Engineer: The binder covers a mostly helical surface near the C-terminus of the target, a resolvase/invertase-type recombinase catalytic domain-containing protein from Gammaproteobacteria.

Target: MKYKGYVSSREFGGMSIPVPAQNSCIREYVSQKNGTFILPNLESSFDNCFHQLFEALNVLHEGDMIVMYSLTMLPDGIKLETFIDKCKQKKIGLAFVLENISISKNFSKILDELESYKLSKLELNLDEWKLLVEQYY

Starting 68-residue minibinder: SYLEELEEVQERLREVQKRYRRKRREARRRVEEGEDAEEELRRITNFLRYLDRLEPLLEEMIAKAEAQ

The predicted pose of the binder on its target:
């Protein structure tokens, strides 16, 4: 199973995590899953640009995954809907290291669930959010 | 203490629910007035449903912590 990394220099979820730290974190996650890690291409620093996120789908096949530090790195609105639809069409899963979430087979309502996760992460402080998410999943 | 942390999370969850219920009322009013707010209303409604599912889990955690 191949995991394509996705990293970004932009802030996400109110956090600014250095790219090398993101890369180390997602690489370790993939190692613990006994997966094959594919190095990410760095995402553009331009606001609201997700070019490399969408390009990750071009190097993956059915059953493979995109792995990133946090689900708050995903786009909003129409871009999120489009991205999730493409993942569903190609049967490519998503893994989020900070939240300890892996989604590969339950595409029904996945868009709404991921948006709800993203909002809960933004609305609660980090410690409160971790307590809730860990119990839910 | 662990119990105090859980109770703080519960209070925060209730605050977020209250704020988003206000947002839902506003979005409903905008839709009724003919504004393009249907997608916003749907997203807020989905989020509130999500938070409502977390509530009983948190209540169970608090009950277990009180028993110890």
């Amino acid at each position: 199973m191949k995991y394509k990394g996705y990293v970004s220099s932009r802030e996400f979820g109110g956090m600014s995590i250095p790219v090398p730290a993101q890369n180390s974190c997602i690489r370790e996650y993939v190692s613990q899953k006994n997966g094959t890690f594919i190095l990410p291409n760095l995402e553009s620093s331009f606001d609201n640009c997700f070019h490399q996120l969408f390009e990750a789908l071009n190097v993956l096949h059915e059953g493979d995954m995109i792995v990133m530090y946090s689900l708050t790195m995903l786009p909003d609105g129409i871009k999120l809907e489009t991205f999730i639809d493409k993942c569903k069409q190609k049967k490519i899963g998503l893994a989020f290291v900070l939240e300890n979430i892996s989604i590969s087979k339950n595409f029904s309502k996945i868009l709404d669930e991921l948006e709800s996760y993203k909002l809960s992460k933004l609305e609660l402080n980090l410690d409160e959010w971790k307590l809730l998410v860990e119990q839910y999943y | 203490s662990y119990l105090e942390e859980l109770e703080e999370v519960q209070e925060r969850l209730r605050e977020v629910q209250k704020r988003y219920r206000r947002k839902r009322r506003e979005a409903r009013r905008r839709v009724e007035e003919g504004e393009d707010a249907e997608e916003e209303l749907r997203r807020i409604t989905n989020f509130l449903r999500y938070l409502d599912r977390l509530e009983p889990l948190l209540e169970e955690m608090i009950a277990k912590a009180e028993a110890q």

What is that surface like?

Analyst: It mixes acidic target residues, including E113, E123 and E128, with nonpolar ones such as L119, L124 and L132. Two binder helices lie against it. Every structure here, and every gain, loss or tie, is computed rather than measured.

Engineer: The first trial pairs R19N in the binder's first helix with F47L in its second. What happens?

Analyst: The pair is expected to hurt badly. In the start, R19 forms a salt bridge with target E123, and F47 rests against target S116, L119, S120 and E123. The variant has no reliable pose, and either replacement could be responsible.

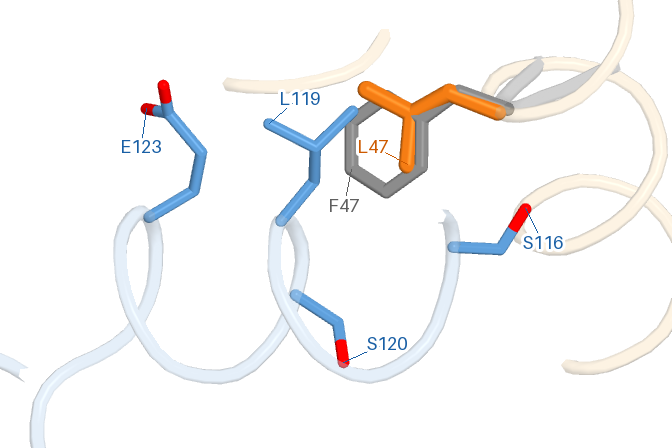
F47L overlaid on the earlier pose near S116, L119, S120 and E123, with the old side chain gray, the new orange and target residues blue. Dashes in these pictures mark polar contacts in a single prediction; the description keeps to bonds found in a majority of the models.

Engineer: And F47L alone?

Analyst: That too is expected to hurt badly. Again the binder cannot be placed with confidence. Leucine is hydrophobic, but probably covers this patch less well than a broad, flat ring.

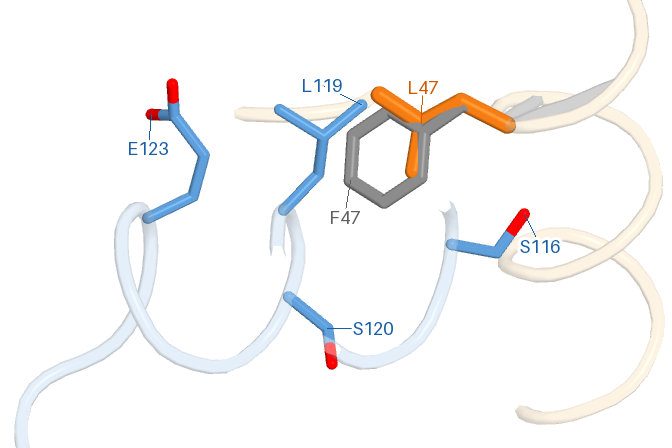
F47L overlaid on the earlier pose beside S116, L119, S120 and E123.

Engineer: What about R19G with Y50F, in the second helix?

Analyst: Little change is expected, so the start stays. G19 gives up the bridge to target E123. F50 keeps tyrosine's contacts with target S116, Y117 and S120, trading E113 for W129. The hydroxyl seems dispensable, though the replacements could offset each other.

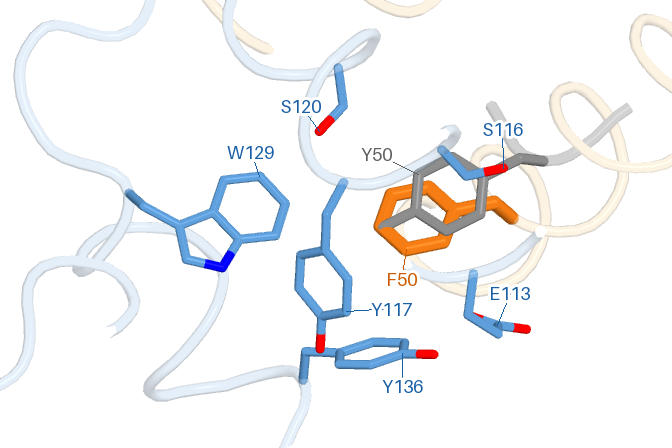
Y50F among E113, S116, Y117, S120 and W129.

Engineer: How does F47I fare?

Analyst: It is expected to hurt severely. No dependable pose emerges, suggesting that a branched aliphatic side chain is a poor substitute for the ring.

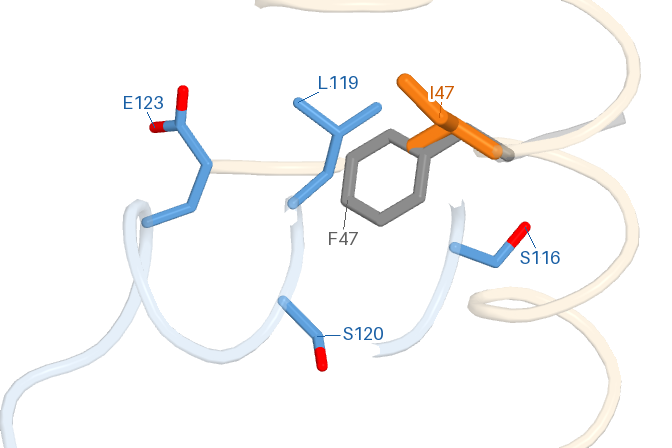
F47I overlaid on the earlier pose near S116, L119, S120 and E123.

Engineer: What does L54M do in the second helix?

Analyst: It is expected to help, giving the best design so far. L54 touches target L132, whereas M54 meets L124. The flexible methionine may settle more comfortably among these nonpolar residues.

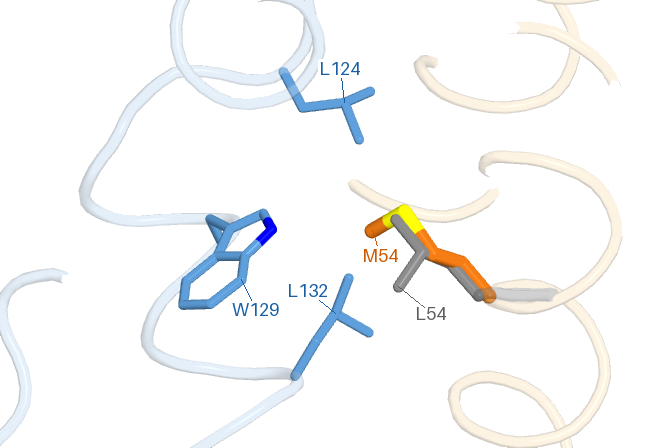
L54M near L124, W129 and L132, with the old binder overlaid on the new pose.

Engineer: With M54 kept, what about R12S, in the first helix, plus Y50L?

Analyst: Together they are expected to hurt greatly. R12 hydrogen-bonds to the target's E123 backbone and touches L124, while Y50 lies against S116, Y117 and S120. With both shortened, the pose becomes uncertain, and the blame cannot be divided.

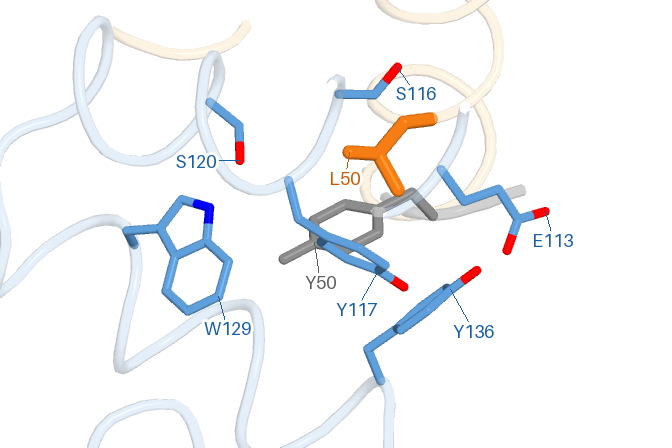
Y50L near S116, Y117, S120 and W129.

Engineer: And D36G, in a binder loop?

Analyst: It should make little difference and is not kept. Neither aspartate nor glycine makes lasting contact with the target.

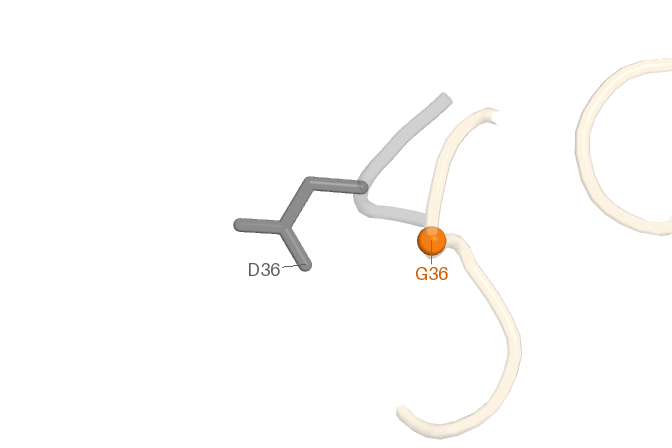
D36G, with no target residue close enough to draw.

Engineer: How about E60M, late in the second helix?

Analyst: The prediction is about even, so E60 stays. Its hydrogen bond to target Y136 gives way to methionine packing against the same residue, apparently a fair exchange.

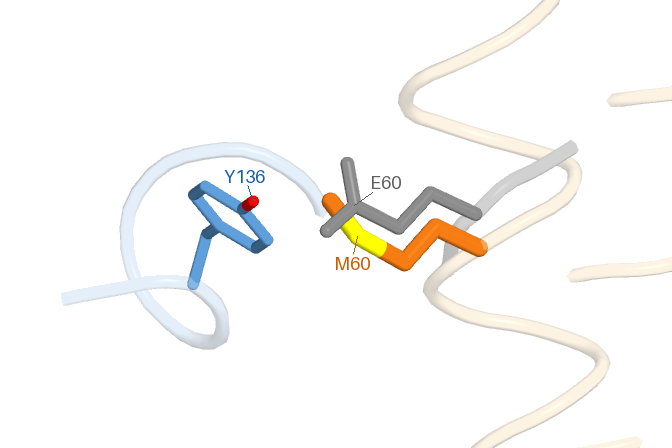
E60M beside Y136.

Engineer: What comes of E5R, early in the first helix?

Analyst: This is expected to help greatly, and it joins M54 in the best design so far. E5 only grazes target L131, but R5 forms a salt bridge with E128 and leans on L132. A positive charge plausibly suits that acidic neighbor better. Binder Y2 also gains a hold on L132 and binder L57 meets W129, although binder N46 loses its hydrogen bond to D112.

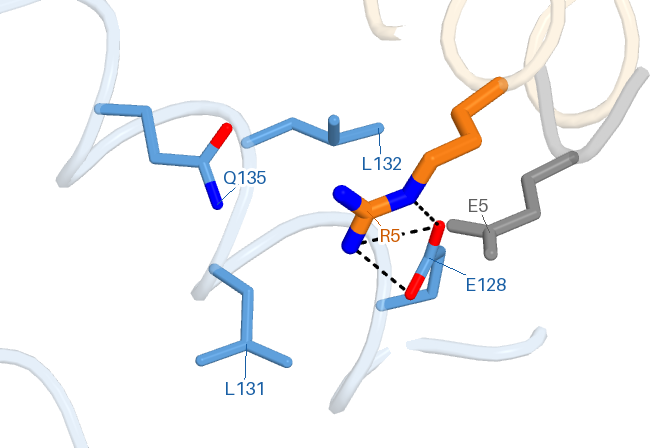
E5R near E128, L131, L132 and Q135.

Engineer: And L6M, next door?

Analyst: It is expected to hurt badly. Both side chains touch target L132. Binder R5 loses L132 and binder M61 loses V133, but other contacts appear, so the size of the setback is not well explained.

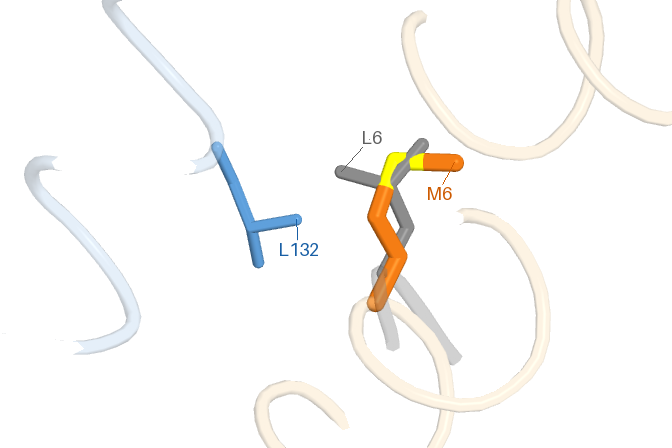
L6M beside L132.

Engineer: What happens with R5W and F47E?

Analyst: Expect them to hurt severely. Tryptophan cannot reproduce R5's salt bridge with target E128, and glutamate replaces the ring with a negative charge near target E123. Either could explain why no trustworthy pose remains.

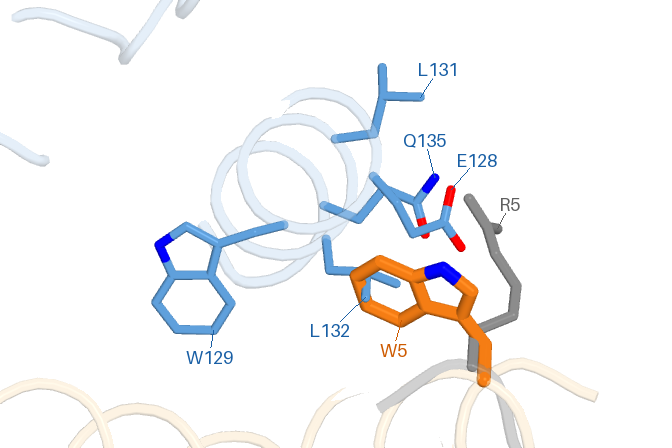
R5W overlaid on the earlier pose near E128, W129 and L132.

Engineer: How about V9F and R12Q, both in the first helix?

Analyst: The pair is expected to help, and both enter the best design so far. V9 scarcely reaches the target, while F9 fits against L124, W129 and L132, probably filling nonpolar space. Q12 keeps arginine's contact with target L124 and hydrogen-bonds to the backbone of N125 instead of E123. Binder L13 also meets L124. Neither replacement can take the credit alone.

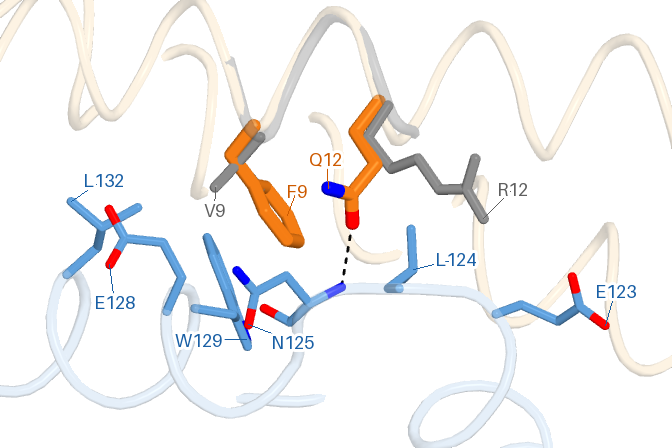
V9F and R12Q near L124, N125, W129 and L132.

Engineer: On that design, what about F47L with M54Q?

Analyst: They are expected to hurt. L47 retains target S116, L119 and S120 but misses E123. M54 sits against target L124 and W129, whereas polar Q54 turns to E99 and hydrogen-bonds to its backbone. Lost nonpolar packing may be the cost, though the two effects are not separated.

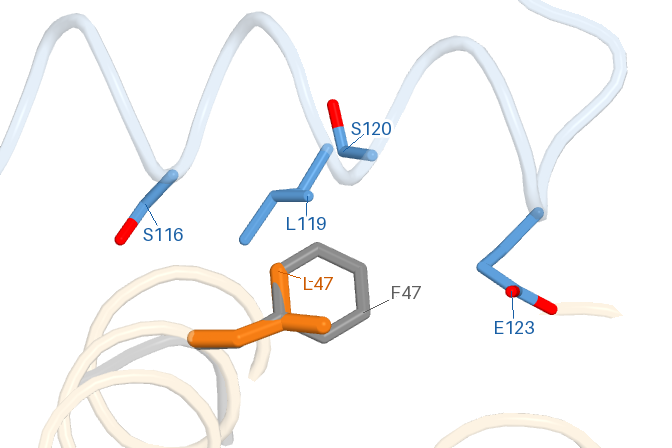
F47L beside S116, L119, S120 and E123.

Engineer: What does R19M do?

Analyst: By prediction, it hurts greatly. The salt bridge with target E123 becomes a glancing touch, binder Q12 loses its packing on N125, and binder L13 leaves L124. Yet R19G with Y50F was tolerated earlier, so the bridge may matter only in some settings.

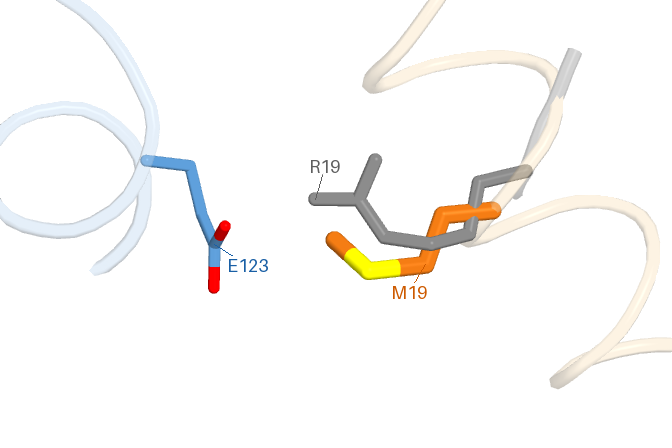
R19M beside E123.

Engineer: And F47S?

Analyst: That is expected to hurt badly. Serine hydrogen-bonds to the target's S116 backbone but gives up the ring's packing. Binder F9 and Q12 also leave target L124, suggesting that F47 helps seat the other helix.

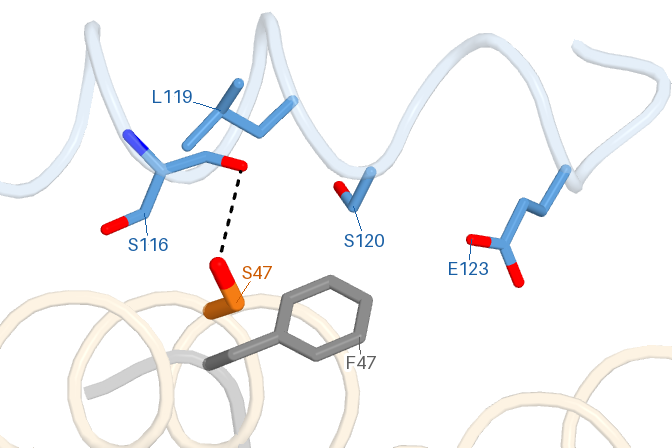
F47S near S116, L119, S120 and E123.

Engineer: How does Y50A turn out?

Analyst: It should hurt considerably. Y50 now lies against target E99, S116 and Y117, while alanine only brushes E113 and S116. A methyl group is probably too small for this space.

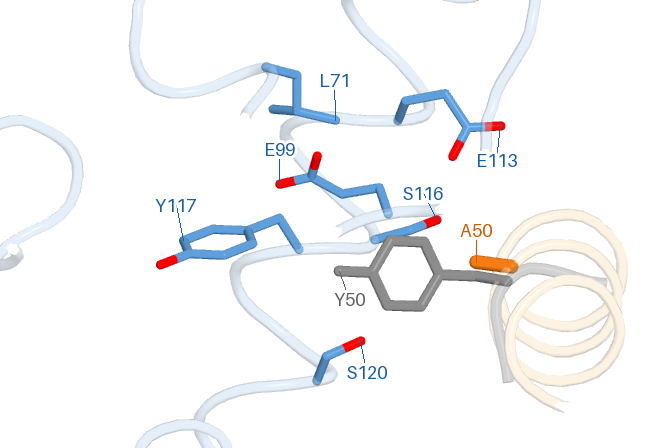
Y50A near E99, E113, S116 and Y117.

Engineer: What about F9Y together with Y50R?

Analyst: This combination is expected to hurt greatly. Y9 hydrogen-bonds to the target's N125 backbone but leaves L124. R50 gains a salt bridge with target E113 and a hydrogen bond to S120, losing E99 and Y117. Binder Q12 loses its hold on L124 and N125. The new polar bonds apparently cannot compensate, though neither replacement is isolated.

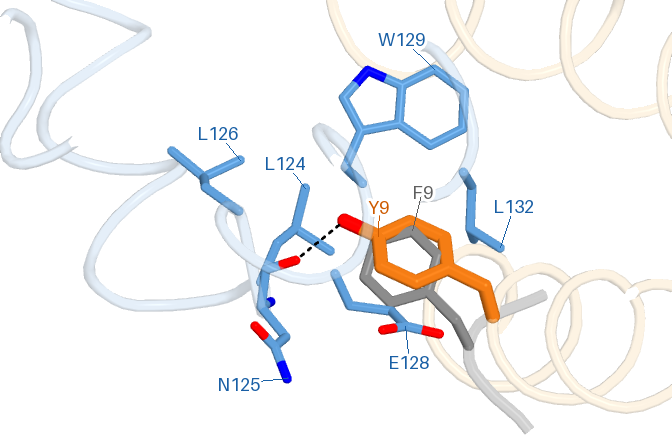
F9Y near L124, N125, E128, W129 and L132.

Engineer: And L13F, in the first helix?

Analyst: It is expected to hurt badly. Both residues touch target L124, and binder Y50 loses E99. The ring may crowd the site, but the contacts do not settle why.

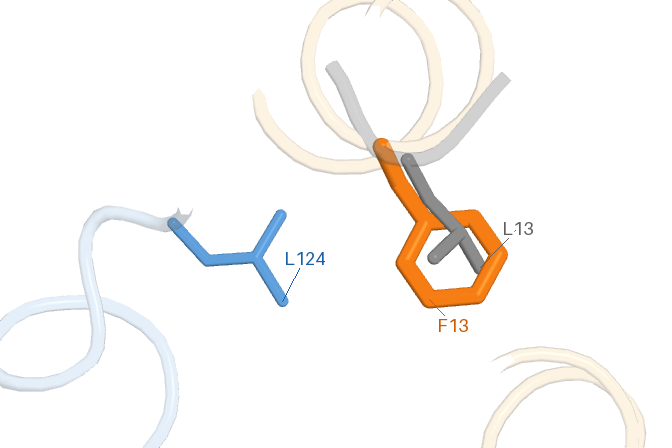
L13F beside L124.

Engineer: Which design is best overall?

Analyst: The one carrying E5R, V9F, R12Q and L54M. It is predicted to be far better than the start, with a confidently modelled interface.

Final design: SYLERLEEFQEQLREVQKRYRRKRREARRRVEEGEDAEEELRRITNFLRYLDRMEPLLEEMIAKAEAQ

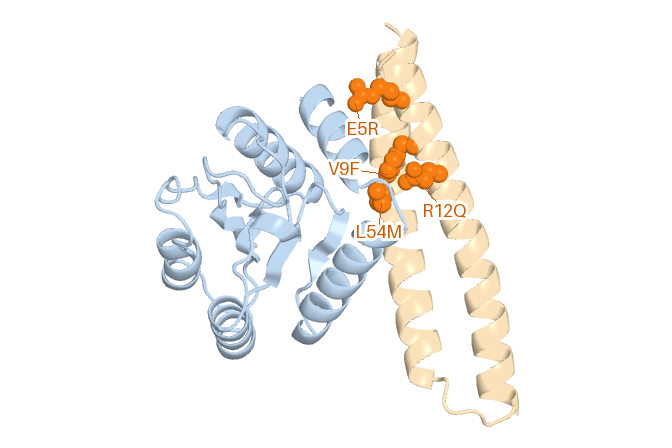
The final complex, with the target pale blue, the binder pale orange and side chains that differ from the start as orange spheres.

Engineer: So what does this target want from a binder?

Analyst: The predictions favor aromatic rings on the binder's second helix: F47 against target S116, L119, S120 and E123, and tyrosine or perhaps phenylalanine at 50 beside Y117. They favor nonpolar cover for target L124, W129 and L132, supplied by binder F9 and M54, with leucines at 6 and 13. Around that patch they favor binder R5 facing E128, R19 facing E123 in the final design, and Q12, introduced alongside F9, at the N125 backbone. Binder positions 36 and 60 look more forgiving.

They argue against losing the ring at 47 or 50, methionine at 6 or 19, phenylalanine at 13, and trading nonpolar packing for extra polar bonds.